# Side-chain changes in a nanobody against a carbamoyl-phosphate synthase small subunit domain

The target is a carbamoyl-phosphate synthase small subunit N-terminal domain-containing protein from Actinomycetaceae: MSIAVLVTSDGHVFSGRAFGAIGEVVAPAVIDASVADYPRVLASADNGGKIVLFASPHIGNVGIPAPFEPKAVGVVVREVSKVASNWQSKAELEPSLRAAGVVGIEGIDTRALVKLLVKSPDLRVGIFSGTVIDSHDLEEGARIPRDLVNCLQSRVKGAN

The starting binder is a nanobody, numbered sequentially along its chain: EVKLVESGGGLVQPGGSLRLSCAASGSISGFYEIGWYRQTPGKQRDLVADIESDGTIDYGDSVKGRFTISRDNTKNTVYLQMNSLKPEDTAVYYCYGLGVTGKVYWGQGTQVTVSS

Predicted complex (target, then binder):
Amino acid sequence: MSIAVLVTSDGHVFSGRAFGAIGEVVAPAVIDASVADYPRVLASADNGGKIVLFASPHIGNVGIPAPFEPKAVGVVVREVSKVASNWQSKAELEPSLRAAGVVGIEGIDTRALVKLLVKSPDLRVGIFSGTVIDSHDLEEGARIPRDLVNCLQSRVKGAN
Amino acid sequence: EVKLVESGGGLVQPGGSLRLSCAASGSISGFYEIGWYRQTPGKQRDLVADIESDGTIDYGDSVKGRFTISRDNTKNTVYLQMNSLKPEDTAVYYCYGLGVTGKVYWGQGTQVTVSS
């Protein structure tokens, strides 16, 4: 639906679709590659203040806690096949993330992002959606304008 | 807890071959990825090859077609067969593993030198 952009502090750019909350977040990124219960991982204190990259195509979901209290501030969801069980689990997770304010992105090359994080584990990442992206009238799959990339990268490098 | 130890590095002539081994002190079946990076002085580590848990293999562009990665889970060992070596392949080669919890394990590195 909505376009989102992920930018790393060293200037790599990924374009995808907004997932969860619409907004902007900059934080360190960490990888979770388990076949995991996504709500439990996002609520883990170990992931507080971080963007969690889910590298596994499987979205485990044993239920959304009420209240759902994620400690992670952002999420990258791997693009998965349209297997009905995986699709339904993703559809159940997104409204909960939106309600909790967790900014997310899907539909990017998560394998490439994993390679970046392996060699640079302190790499800062920003996920951007909403007005800052929509004002550029981007189409899905379109190249992100250089001036926008430079602006977003500057915000990723300058953020606390 | 898991330690990775590289071996098989050395000096080789251009066009030659080497086989690197990476022995793990524990099971490698729990790794999401395992493989090899290399580093020349003053540069970041670059991907050479890796194997993901689903069997997907990825190679760096400069080594595709010349290097082959494989693993033996019963020996907890990963191999890198390096053929048609060039002076540009001179580097320290590091074994690495990415655990399912996101922890990255690095070996100590083994020097490969291809003399021109």

Every structure and effect on binding here is a computed estimate, and none has been measured.

## Glutamine for Asp50, threonine for Gly102

Is a mutant with glutamine in place of Asp50 and threonine in place of Gly102 worth pursuing? No, it is predicted to bind far worse, and the starting design stays.

In CDR2, Asp50 forms a salt bridge with the target's Lys115, while Gly102 in CDR3 only grazes the target's Ile31. The mutant cannot be placed reliably on the target. Lost charge, added bulk or both could be responsible.

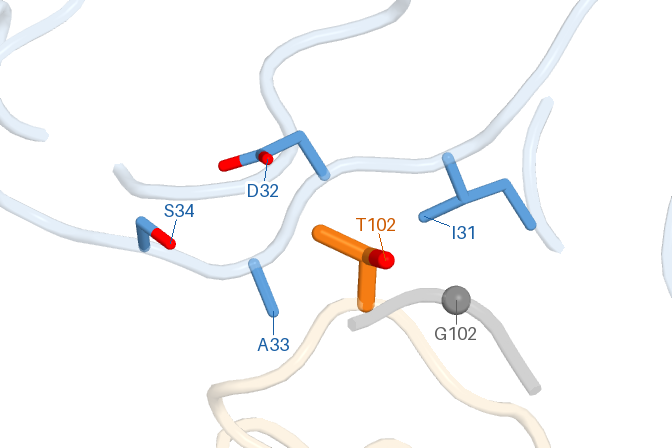
Threonine replacing Gly102 near Ile31, Asp32, Ala33 and Ser34, with old in gray, new in orange and target residues in blue. Dashes in these pictures mark polar contacts in a single prediction; the text goes by what most predictions agree on, which may be fewer bonds.

## Serine for Asp58, leucine for Val104

Which way does predicted binding move with serine in place of Asp58 and leucine in place of Val104? It hardly moves, so neither change is kept.

Either residue at CDR2 position 58 just brushes the target's Lys115. In CDR3, the longer leucine keeps valine's contact with the target's Val118 and also reaches Pro121. The binder's Gln44 and Asp46 pick up the target's Lys119, yet these extra contacts bring no net benefit.

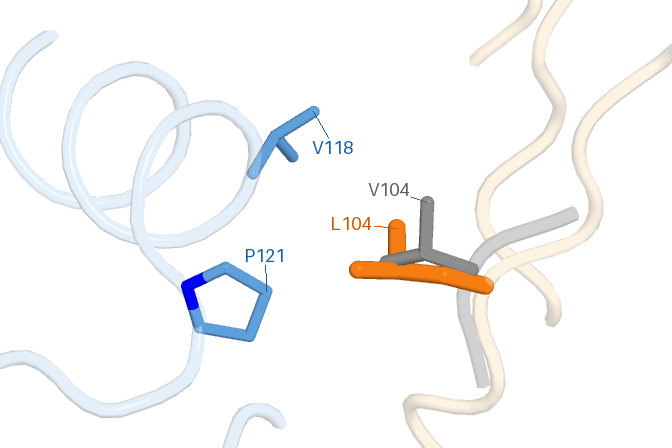
Leucine replacing Val104 beside the target's Val118 and Pro121.

## Phenylalanine for Tyr32, leucine for Tyr96

What verdict would you give phenylalanine in place of Tyr32 and leucine in place of Tyr96? Favourable: predicted binding rises, making this the best design so far.

In CDR1, phenylalanine rests against the target's Ala33 and Ala55 as tyrosine does, but gives up hydrogen bonds to Arg78 and the Ala55 backbone. In CDR3, leucine preserves the packing on the target's Val118.

The binder's Glu52 and Asp46 gain salt bridges to Arg78 and Lys119 respectively, while its Tyr37 stops packing on Lys119 and its Trp106 leaves Val118. Removing the hydroxyl at 32 may free Arg78 for a charged partner, but neither change can be credited alone.

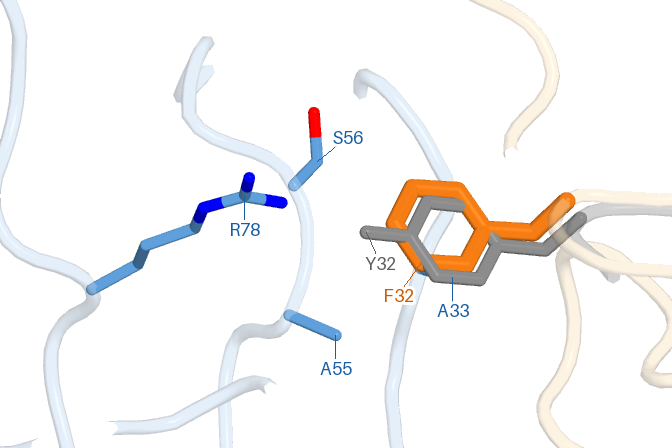
Phenylalanine replacing Tyr32 among the target's Ala33, Ala55, Ser56 and Arg78.

## Phenylalanine for Leu98

Does phenylalanine in place of Leu98 merit a follow-up? No, predicted binding is far weaker, and leucine stays.

This CDR3 leucine lies against the target's Ile31 and Val118. With phenylalanine, no dependable binding arrangement emerges. Both side chains are hydrophobic, so the larger, rigid ring probably does not fit.

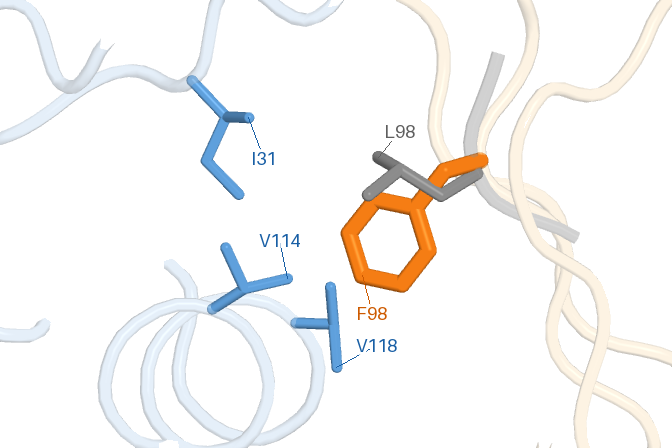
Phenylalanine replacing Leu98, overlaid on the earlier pose near the target's Ile31, Val114 and Val118.

## Methionine for Glu33

In which direction does methionine in place of Glu33 shift predicted binding? Upward, and this mutant becomes the best design so far.

The CDR1 glutamate forms a salt bridge with the target's Lys115. Methionine trades it for packing against Val114 and Val118 on the same helix. A flexible, nonpolar chain probably suits these valines better than a charge, and Lys115 still has the binder's Asp50 as a partner.

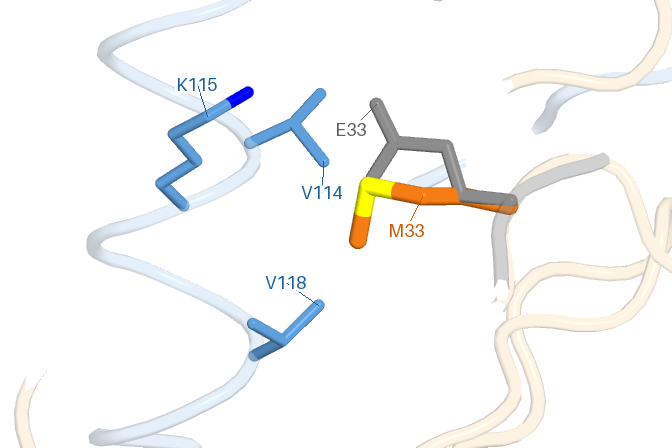
Methionine replacing Glu33 beside the target's Val114, Lys115 and Val118.

## Aspartate for Gly99, tyrosine for Val100

How would you judge aspartate in place of Gly99 and tyrosine in place of Val100? Favourably: predicted binding improves, and both changes join the best design so far.

CDR3 position 99 only skims the target's Ala33 before and after. Tyrosine retains valine's backbone-to-backbone hydrogen bonds with the target's Ala33 and Ser34, and adds packing against both. The broad ring plausibly covers this loop better, though aspartate's contribution cannot be separated.

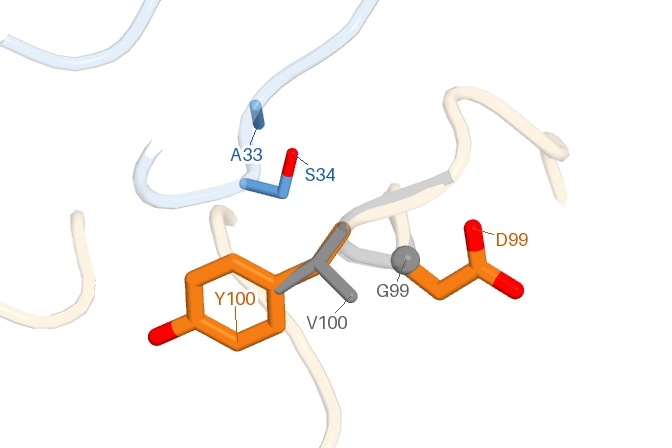
Tyrosine replacing Val100 and aspartate replacing Gly99 beside the target's Ala33 and Ser34.

## Alanine for Glu52, methionine for Asp99

Is alanine in place of Glu52, with methionine in place of Asp99, worth taking further? No, the mutant is expected to bind worse and is set aside.

Glu52 forms salt bridges with the target's Arg78 and Arg111 and packs against the latter, whereas alanine scarcely reaches Arg111. Position 99 remains marginal, and the binder's Met33 loses the target's Val114. The missing salt bridges are the likeliest cause, though the two changes are not separated.

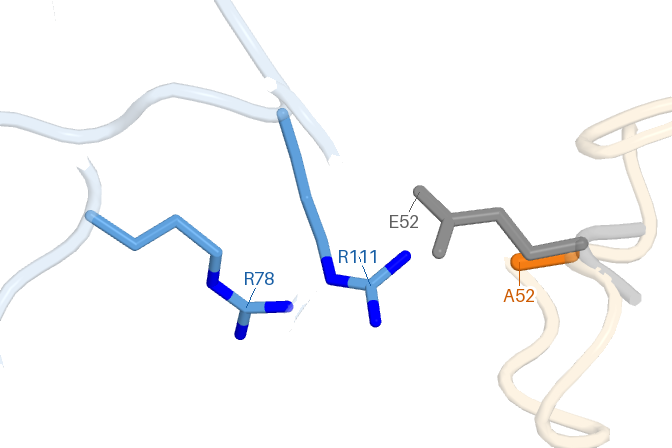
Alanine replacing Glu52 near the target's Arg78 and Arg111.

## Alanine for Leu98

Where does predicted binding go with alanine in place of Leu98? It goes down, so leucine is retained.

Alanine loses the target's Ile31 and only grazes Val118. The binder's Phe32 leaves the target's Ala55 for Ile31 and Val114, perhaps filling the gap, and the Asp46–Lys119 and Glu52–Arg78 salt bridges between binder and target disappear. With both larger and smaller replacements faring worse, this site seems to need a close fit.

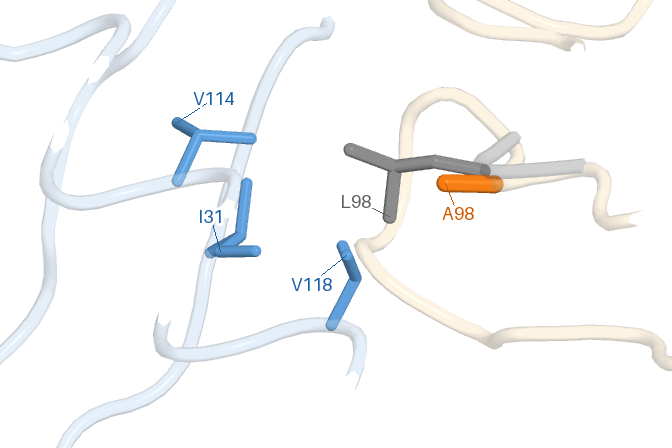
Alanine replacing Leu98 near the target's Ile31, Val114 and Val118.

## Aspartate for Gly102

What is your verdict on aspartate in place of Gly102? Strongly unfavourable: predicted binding falls steeply, and glycine stays.

Glycine makes only glancing contact with the target's Ile31, yet this change alone leaves the complex without a credible pose. A side chain may crowd the target, or CDR3 may need a backbone bend that glycine adopts most easily. Either would also fit the earlier mutant carrying threonine here.

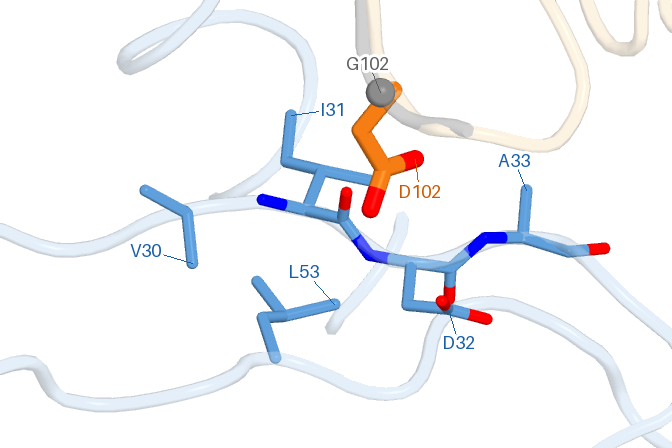
Aspartate replacing Gly102, overlaid on the earlier pose near the target's Val30, Ile31, Asp32, Ala33 and Leu53.

## Leucine for Phe32, threonine for Val104

Is it worth pursuing leucine in place of Phe32 and threonine in place of Val104? No, modelled binding is much poorer, and both changes are dropped.

Leucine keeps the target's Ala33 but loses Ala55. Threonine, valine's polar lookalike, has little contact with the target's Val118. The binder's Met33, Tyr37 and Leu47 also lose packing on Val114, Lys119 and Lys115 respectively. The interface seems to loosen broadly, and either change could contribute.

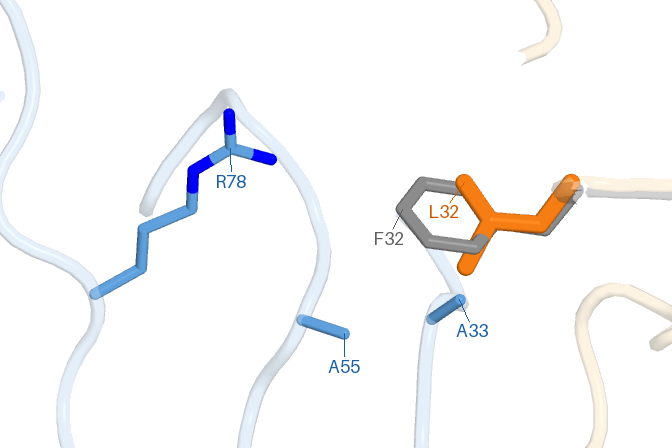
Leucine replacing Phe32 near the target's Ala33, Ala55 and Arg78.

## Isoleucine for Glu52

Which way does isoleucine in place of Glu52 take predicted binding? Downward, so glutamate remains.

Isoleucine still packs against the target's Arg111 but cannot form salt bridges with it or Arg78. The binder's Asp50 switches from Lys115 to Arg111, and its Thr56 stops packing on Arg111. Together with the alanine mutant, this suggests that position 52 needs negative charge, for which bulk is no substitute.

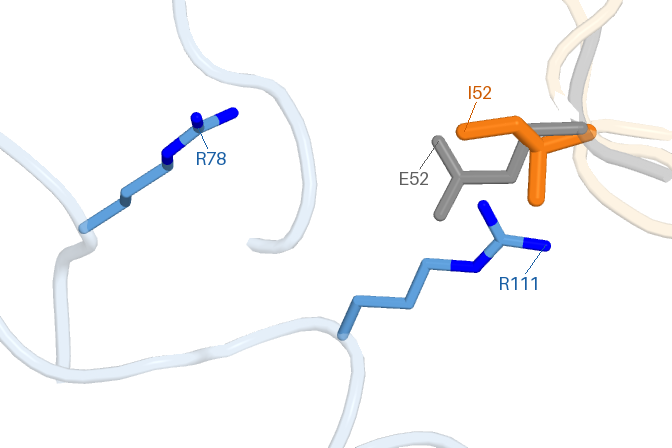
Isoleucine replacing Glu52 near the target's Arg78 and Arg111.

## Serine for Asp50, aspartate for Gly102

How would you rate serine in place of Asp50 and aspartate in place of Gly102? Very unfavourably: predicted binding drops sharply, and neither is adopted.

Serine removes the charge that pairs with the target's Lys115, and the mutant has no trustworthy pose. Aspartate at 102, beside the target's Ile31, does comparable damage alone, so this says little about Asp50.

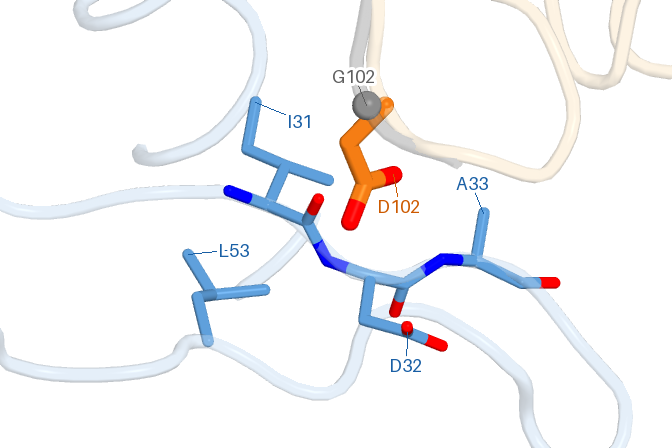
Aspartate replacing Gly102, overlaid on the earlier pose near the target's Ile31, Asp32, Ala33 and Leu53.

## Serine for Phe32

Does serine in place of Phe32 deserve further work? No, it is predicted to bind worse, and phenylalanine stays.

The ring lies across the target's Ala33 and Ala55, while serine only brushes Ala33. A small polar side chain probably leaves this nonpolar patch uncovered.

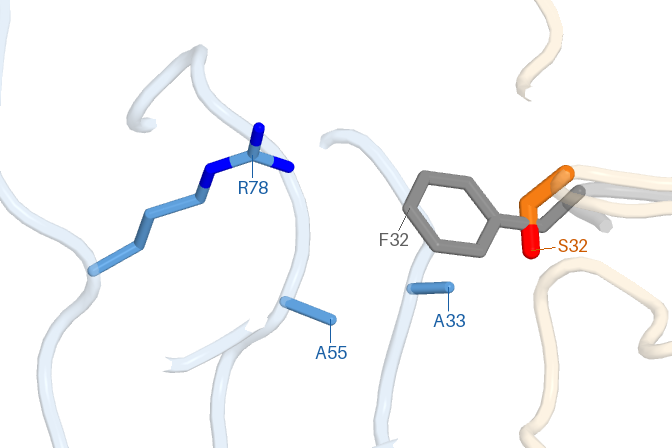
Serine replacing Phe32 near the target's Ala33, Ala55 and Arg78.

## Isoleucine for Phe32

In which direction does predicted binding change with isoleucine in place of Phe32? Steeply downward, so phenylalanine again stays.

Like leucine, isoleucine holds the target's Ala33 but misses Ala55, and the binder's Met33 loses the target's Val114. Spanning both alanines appears to take an aromatic ring. The contacts do not clearly explain why isoleucine fares worse than serine.

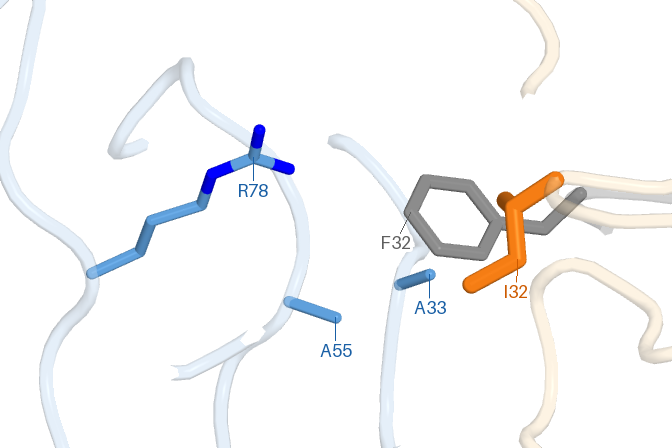
Isoleucine replacing Phe32 near the target's Ala33, Ala55 and Arg78.

## Serine for Leu98, glutamine for Asp99

What verdict fits serine in place of Leu98 and glutamine in place of Asp99? A very unfavourable one: predicted binding is far lower, and both changes are discarded.

The mutant finds no convincing position on the target. Leu98 packs against the target's Ile31 and Val118, whereas Asp99 hardly meets Ala33. A small polar residue in that hydrophobic site is the likelier cause, though glutamine may contribute.

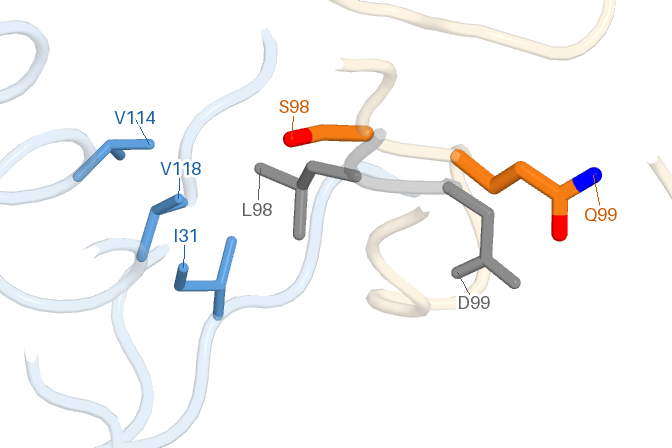
Serine replacing Leu98 and glutamine replacing Asp99, with the target's Ile31, Val114 and Val118.

## Leucine for Thr101

Is leucine in place of Thr101 worth pursuing? Not for binding, which is predicted to stay about the same, so threonine is kept.

Both side chains at this CDR3 position make only fringe contact with the target's Ile31. The added hydrophobic surface apparently finds little to cover.

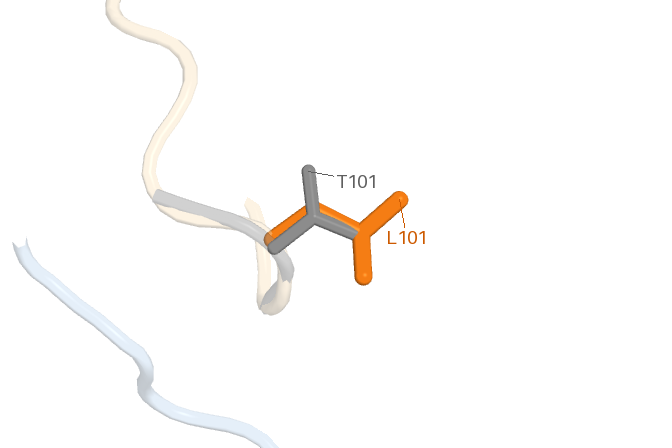
Leucine replacing Thr101, with no target residue close enough to be drawn.

## What this target wants from a binder

The best design overall carries Phe32, Met33, Leu96, Asp99 and Tyr100. It has a confidently modelled interface and is predicted to bind far better than the starting nanobody.

Its sequence is: EVKLVESGGGLVQPGGSLRLSCAASGSISGFFMIGWYRQTPGKQRDLVADIESDGTIDYGDSVKGRFTISRDNTKNTVYLQMNSLKPEDTAVYYCLGLDYTGKVYWGQGTQVTVSS

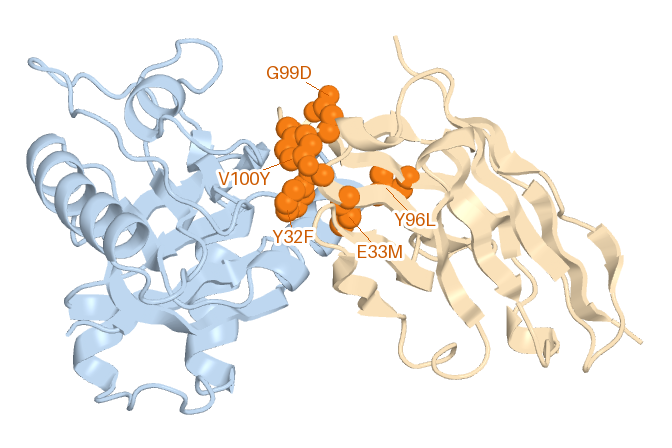
The final complex, with the target pale blue, the binder pale orange and side chains that differ from the start as orange spheres.

The predictions favour nonpolar side chains over the target's Ile31, Val114 and Val118. The binder supplies methionine at 33 and a closely fitting leucine at 98, with Leu96, Val104 and framework Tyr37 also against Val118. Aromatic rings suit the target's loops: Phe32 spans Ala33 and Ala55, and Tyr100 covers Ala33 and Ser34 while hydrogen bonding through its backbone.

Around this core, the models favour acidic partners for the target's basic residues. Glu52, which pairs with Arg78 and Arg111, has the best support. Asp54 also pairs with Arg111, Asp50 and Asp58 with Lys115, and Asp46 with Lys119, though none of these is tested alone.

The predictions argue against small or aliphatic residues at binder position 32, glutamate at 33, loss of charge at 52, a larger or smaller residue at 98, and a side chain at 102. Leucine at 101 offers no expected gain.